A lysine on a strand of the G domain of Era, a GTPase from Coxiella burnetii, was the landmark of this site, sitting beside a hydrophobic stretch of helix. The starting nanobody was modelled with its CDR3 lying along that strand. Nothing here was measured: the structures and binding effects were all computed, and are presumably sensible estimates.

Target: YCGYAAIIGRPNVGKSTLLNQLLEQKISITSRKPQTTRYQILGVKTFKDIQVIYVDTPGLHAGTERTINRYMNRTARGALRDVDAIVFVIEPHWESQDAWVLDNLKEIETPVFLVINKVDKIKNRAELLPLIEKVSSLYAFQKITPLSAKTGDQVGTLEQAVHQLMPE

Starting nanobody: QLQLVESGGGLVQAGGSMRLSCAASGTLSILWMGWHRQAPGKQRELVARIIGGSTLYDDSVKGRFTISRDNTKNTVYLQMNSLKVEDTAVYYCAALALLSSGSFTFEQYWGQGTQVTVSS

Backbone model:
């Protein structure tokens, strides 16, 4: 099994911290999947017979220049159609830049996992219900997973979900 | 864990009406239920969703389709009025349900789909 997973989200939601947690386990450089020019490979993780190629989609979160954003967003949307899974990372609140990222997921059939990062300071996870109800009304996420990339809490739950989407 | 069973599809003439039903069974708590559709050669698209008492509709069906939920039967309905040939598709029931209270993870579930055919 081998496939691609894109990690997306606005700046400072903890994408790099999450990626480091995912990659600090076993890493294999060998991959038979063809590379594309649409995205940058961030790392490859191998677990048993499953290989996940984590990629970045440059420009997806750059929503400040109208002309540049339109062009970059079209290229990024093409890359999102080519991956097997999309990991969309937010904080425990919804901001206007999160809405900009979400606009690039409309009309894309690739499964999207919503990750609510930085929940290590939330005492009762039920406090997230208003956010989860809001974001699920905006998009049909395949899975919504609160986690802490900082502590590693529930990162394994996300990784298992990504593994289930990797093709043969 | 969660099973969704659609019913009510079939053949209807343009301008007609049809009602779809989706019954949910299982032990999971459901956050929302809704309907998607897939026309031949097209991608699956959202039609309507209900979360609690709030509804969301795709612009192409707004004013013609009505989603409702009967919580006593754990069933969602899609009333489709003023049907057009463009509404021809397989209609899928979908739900978002709590998978694990410990991780607080939610997962989306799909029904098998029901064919709706609108003839001119």
């Amino acid at each position: 099994y081998c496939g691609y997973a894109a990690i997306i989200g606005r700046p400072n939601v903890g994408k790099s911290t999450l990626l480091n947690q995912l990659l600090e386990q076993k890493i294999s450089i060998t991959s038979r999947k063809p590379q594309t020019t649409r995205y940058q490979i961030l790392g490859v993780k191998t677990f048993k017979d499953i290989q996940v190629i984590y990629v970045d989609t440059p420009g997806l979160h750059a929503g400040t220049e109208r002309t540049i954003n339109r062009y970059m967003n079209r290229t990024a949307r093409g890359a999102l159609r080519d991956v097997d899974a999309i990991v969309f990372v937010i904080e425990p609140h919804w901001e206007s830049q999160d809405a900009w990222v979400l606009d690039n997921l409309k009309e894309i059939e690739t499964p999207v996992f919503l990750v609510i990062n930085k929940v290590d300071k939330i005492k009762n996870r039920a406090e997230l219900l208003p956010l989860i109800e809001k974001v699920s009304s905006l998009y049909a996420f395949q899975k919504i997973t609160p986690l802490s990339a900082k502590t590693g809490d529930q990162v394994g739950t996300l990784e298992q979900a990504v593994h289930q989407l990797m093709p043969e | 864990q969660l099973q969704l069973v659609e019913s009510g599809g079939g053949l209807v003439q343009a301008g007609g009406s049809m009602r779809l039903s989706c019954a949910a069974s299982g032990t999971l708590s459901i956050l929302w239920m809704g309907w998607h559709r897939q026309a031949p050669g097209k991608q699956r698209e959202l039609v309507a969703r209900i979360i609690g008492g709030s509804t969301l509709y795709d612009d192409s069906v707004k004013g013609r389709f009505t989603i409702s939920r009967d919580n006593t039967k754990n069933t969602v309905y899609l009333q489709m009025n003023s049907l057009k040939v463009e509404d021809t598709a397989v209609y899928y029931c979908a739900a978002l349900a709590l998978l694990s209270s410990g991780s607080f993870t939610f997962e989306q579930y799909w029904g098998q789909g029901t064919q709706v055919t609108v003839s001119s």

Numbering is sequential along each chain, not an antibody scheme. All mutations were in the binder, and every residue numbered above 120 belongs to the target.

## Round 1: I51F, S103D, E107D

I51 in CDR2 touched target S137, while in CDR3 S103 met Q154 and E107 formed a salt bridge with the lysine, K143. The variant ranked worse. F51 added E133, D107 kept the bridge, and D103 paired with R125 but sat near D153. That repulsion may have hurt, as may F104 slipping off I132 and P146.

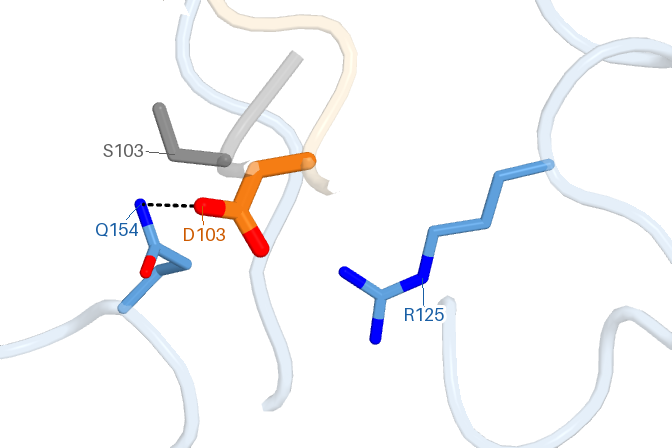
S103D beside target R125 and Q154, with the old side chain gray, the new one orange and target residues blue. The close-ups each come from a single predicted structure, whose polar contacts are dashed; some don't hold up in repeat predictions, and the text doesn't count them.

## Round 2: F104I, T105L, Q108S

In CDR3, F104 covered target R125, A126, L129, I132 and P146, T105 touched K143, and Q108 paired with the backbone of Q142. The result was a predicted loss. I104 reached only R125, L105 moved to T145, and the K143 salt bridge disappeared, although S108 kept the backbone pairing. Poorer coverage of the hydrophobic patch plausibly contributed.

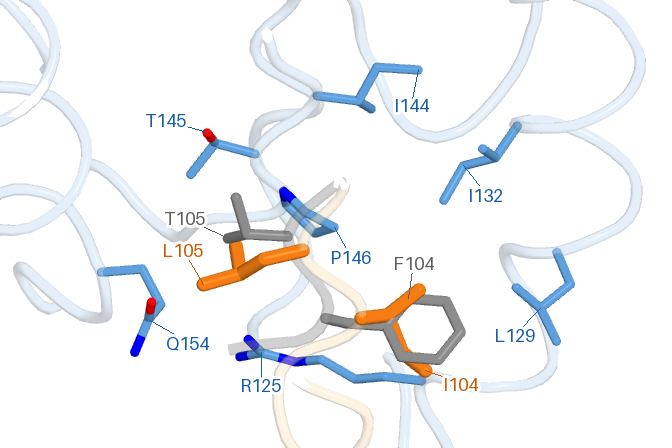
F104I and T105L with target R125, L129, I132 and T145.

## Round 3: F104L, T105I, F106L

Next to F104 on the helix and T105 on K143, F106 touched target L129 and I132 and hydrogen-bonded to I144, backbone to backbone. This set came out behind in the prediction. Both leucines reached I132, and I105 met K143, Q154 and T157, but the K143 salt bridge and Q142 backbone bond were lost. Shrinking both aromatics may have shifted the loop along the strand.

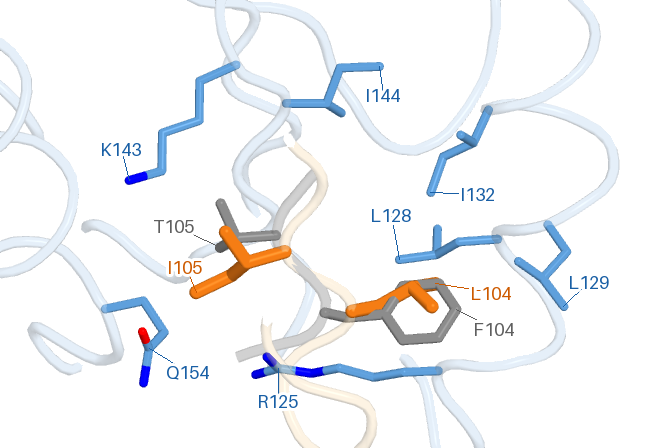
F104L and T105I near target L128, L129, I132, K143 and Q154.

## Round 4: L96F, S103G, F104P

L96 in CDR3 only grazed target S136 and I144, while S103 met Q154 and F104 lay against the helix. The mutations were predicted to be very damaging, and no reliable pose emerged. A flexible glycine beside a constrained proline could have reshaped the loop.

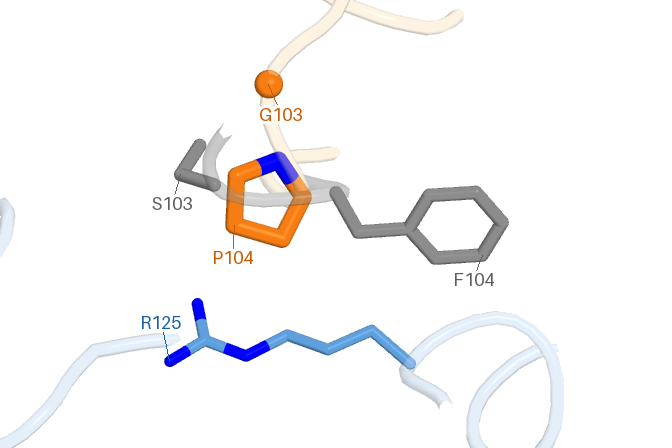
F104P and S103G near target R125, with the old binder laid onto the new pose.

## Round 5: I51R, F104P, T105L

The parent used these positions to contact target S137, the helical patch and K143, respectively. The variant ranked far worse and could not be placed with confidence. Proline at 104 was shared with the previous round, making it a suspect, though it was never tested alone.

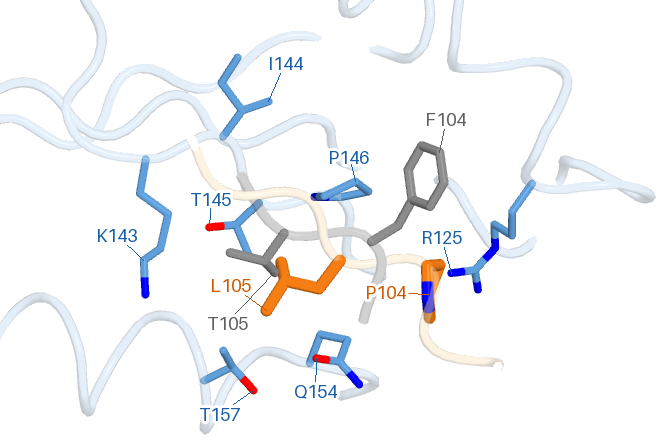
F104P and T105L with target R125, K143, T145 and P146.

## Round 6: S103D, F104L, Q108R

S103 rested on target Q154, F104 on the helix and Q108 on Q142. The changes were predicted to be tolerated, with no real gain, so the parent stayed. D103 hydrogen-bonded to Q154, L104 covered R125, L129 and I132, and R108 added a bond to the A140 backbone. Leucine apparently could fill the patch without an aromatic ring.

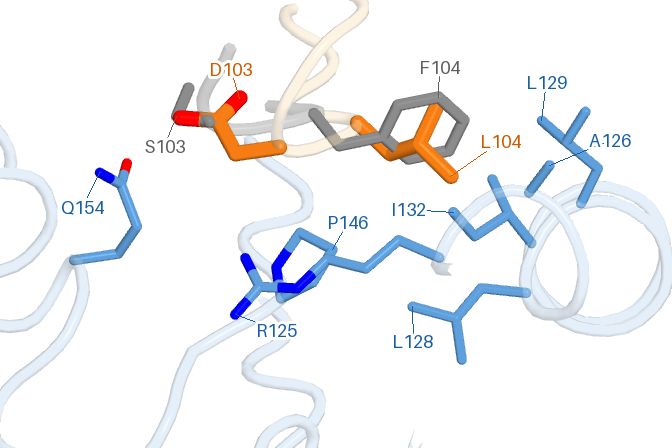
F104L and S103D with target R125, L129, I132 and Q154.

## Round 7: L31I, I51R, T105I

L31 in CDR1 lay against target I132 and E133, with I51 on S137 and T105 on K143. A large predicted loss followed. All three CDRs had changed at once, and there was no trustworthy pose to explain the result.

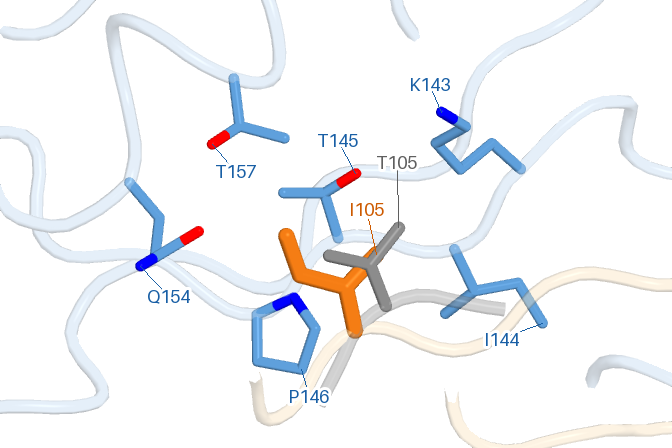
T105I beside target K143, T145, Q154 and T157.

## Round 8: L31I, I51R, S103G

L31 and I51 again gave up their places on target I132, E133 and S137, this time alongside S103, the partner of Q154. The combination was computed to be unfavorable. R51 formed a salt bridge with E133, but I31 and G103 hardly reached the target, and F104 left I132 and P146. The new charge pair seemingly did not repay the lost packing.

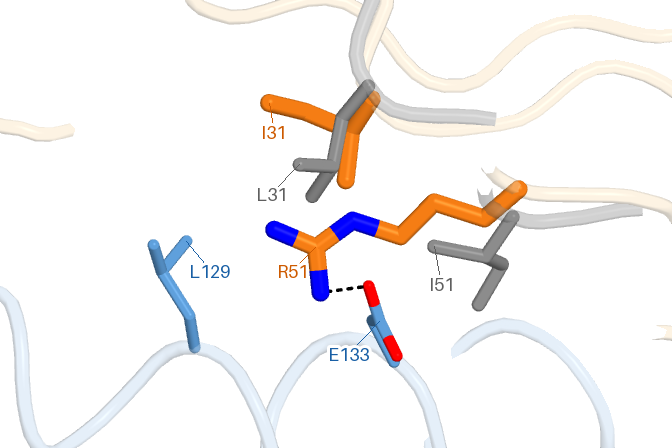
I51R and L31I near target L129 and E133, with the old binder laid onto the new pose.

## Round 9: F104L, E107D, Q108R

F104 covered the helix, while E107 and Q108 held target K143 and Q142. The variant ranked about level with the parent, which was retained. L104 touched R125 and L129, D107 kept the salt bridge, and R108 bonded to the S136 backbone while still pairing with Q142. The shorter acid appeared sufficient to reach the lysine.

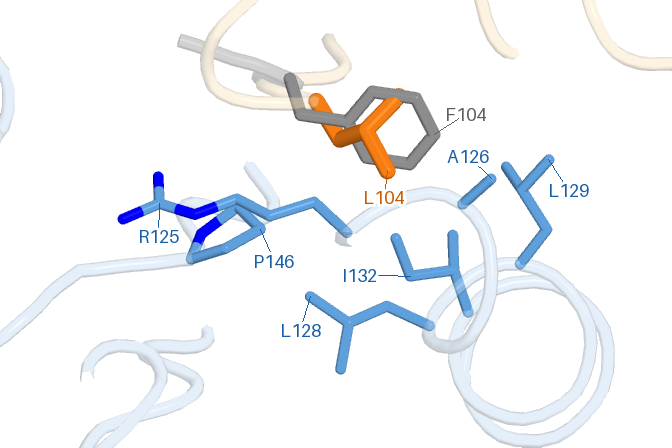
F104L against target R125, L129, I132 and P146.

## Round 10: L56D, F104L, E107D

L56 in CDR2 merely brushed target S137, whereas F104 sat on the hydrophobic patch and E107 on K143. This design came out slightly ahead in the prediction and became the parent. L104 nestled against L128, L129 and I132, D107 held the bridge, and D56 made no steady contact. Binder L31 picked up S136 as R49 lost its bond there. The contacts did not clearly explain the small gain.

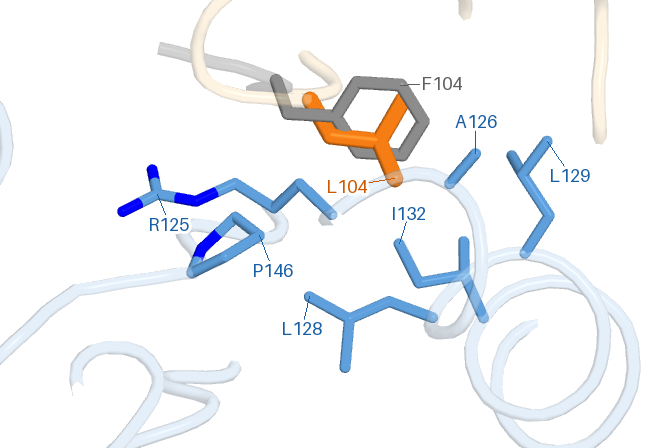
F104L among target L128, L129 and I132.

## Round 11: L31S, L96M, F106E

In the new parent, L31 touched target S136, L96 touched I144, and F106 lay on I132 while pairing with the I144 backbone. The mutant ranked worse. Those contacts survived, and M96 added F141 and K143, but S103 left Q154. A likely cost was placing the charge of E106 against two isoleucines.

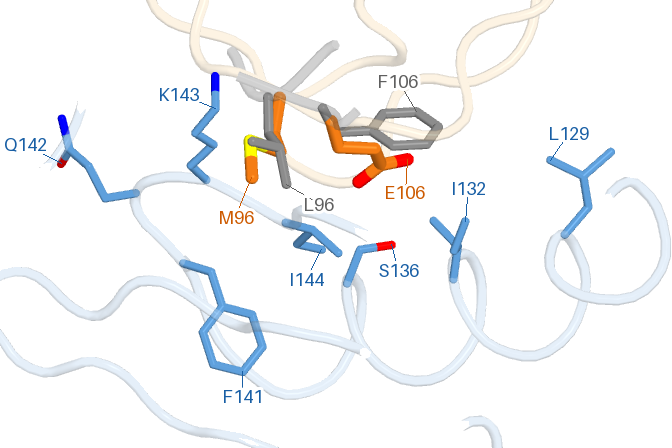
F106E and L96M with target I132, F141, K143 and I144.

## Round 12: S54R, T105I, Q108V

S54 in CDR2 had no stable partner, T105 only skimmed the target strand and Q154, and Q108 paired with Q142. The set was predicted to be advantageous and was carried forward. R54 hydrogen-bonded to the S137 backbone, I105 leaned on Q154, and S103 gained a hydrogen bond to Q154. V108 preserved the main-chain pairing. The longer reach at 54 and added bulk at 105 may both have helped.

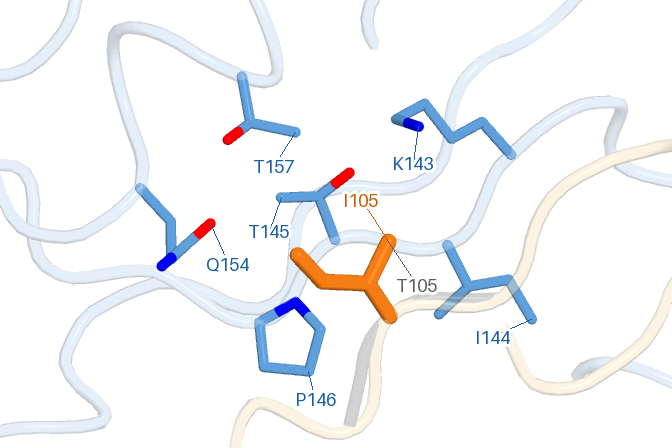
T105I with target K143, T145, P146 and Q154.

## Round 13: R49M, L96R, L104M

R49 in CDR2 now touched target A140, L96 met I144, and L104 covered R125, L129 and I132. Replacing them was computed to be strongly unfavorable, leaving no dependable pose. Putting arginine where leucine had met hydrophobic I144 was one plausible cause.

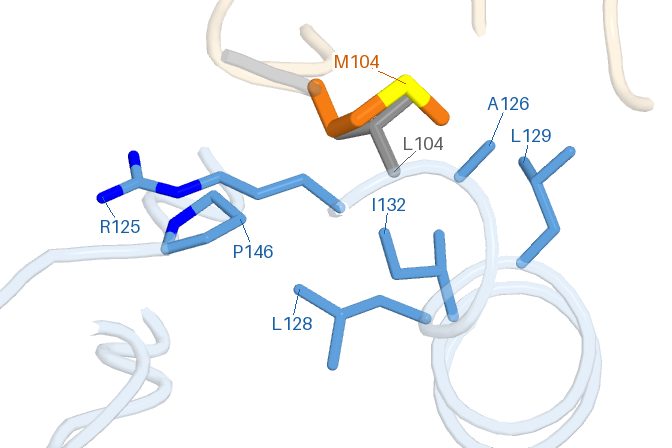
L104M near target R125, L129 and I132.

## Round 14: W32I, I51Q, F106E

W32 in CDR1 rested on target A140 and hydrogen-bonded to the F141 backbone. I51 touched S137 and A140, and F106 engaged I132 and I144. The variant fell far behind in the prediction, and its placement was uncertain. Isoleucine cannot donate tryptophan's side-chain hydrogen bond, and the other two mutations made nonpolar contacts polar, so several supports probably went together.

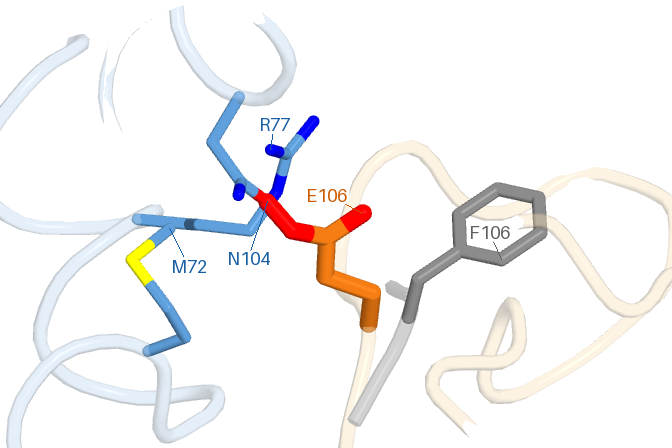
F106E with target M72, R77 and N104, the old binder laid onto the new pose.

## Round 15: R54L, S103W, I105D

R54 bonded to the backbone of target S137, while S103 and I105 both engaged Q154. The predicted loss was large, with no convincing pose. Leucine could not have supplied arginine's hydrogen bond, and a bulky tryptophan or a new acid may have fitted poorly near D153 and Q154.

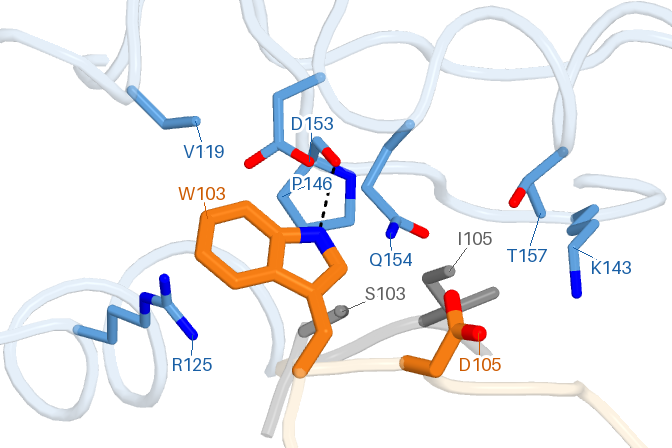
S103W and I105D near target R125, K143, D153 and Q154.

## Round 16: R49V, G52H, S103H

R49 lay on target A140, G52 in CDR2 scarcely reached S137, and S103 hydrogen-bonded to Q154. The variant ranked slightly better and was kept. H52 now pressed against S137, V49 largely withdrew from A140, and H103 touched Q154 without the hydrogen bond. Filling the space beside S137 may have outweighed those losses.

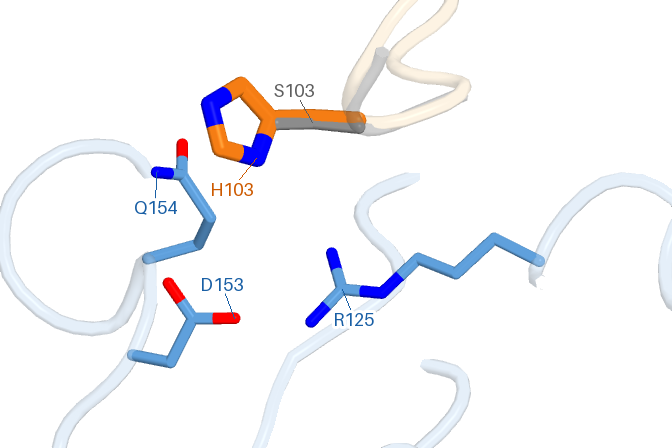
S103H beside target R125, D153 and Q154.

## What the predictions favored

The best design came from round 16 and carried R49V, G52H, S54R, L56D, S103H, F104L, T105I, E107D and Q108V. It ranked far better than the start, with moderate confidence in its predicted interface.

Final nanobody: QLQLVESGGGLVQAGGSMRLSCAASGTLSILWMGWHRQAPGKQRELVAVIIHGRTDYDDSVKGRFTISRDNTKNTVYLQMNSLKVEDTAVYYCAALALLSSGHLIFDVYWGQGTQVTVSS

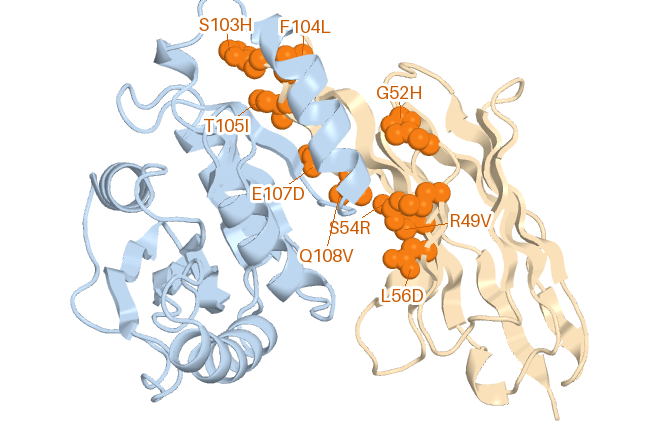
The final complex, with the target pale blue, the binder pale orange and side chains that differ from the start as orange spheres.

The predictions favored a CDR3 that paired with the target strand, with the backbones of binder positions 106 and 108 bonding to I144 and Q142. Between them, either acid at 107 could reach K143, while the side chain at 108 was fairly permissive. Hydrophobic residues carried the adjoining patch: leucine or phenylalanine at 104 against L129 and I132, F106 against I132 and I144, and L96 against I144.

Around that core, the favored design kept L31 on target S136 and W32 on A140 and F141. It surrounded S137 with nonpolar I51, H52 and the hydrogen-bond donor R54, and set H103 and I105 against Q154.

Because mutations always came in groups, individual blame remained an inference. With that caveat, the predictions argued against proline at 104, charge at 96, 105 or 106, and replacing L31, W32, I51 or F106.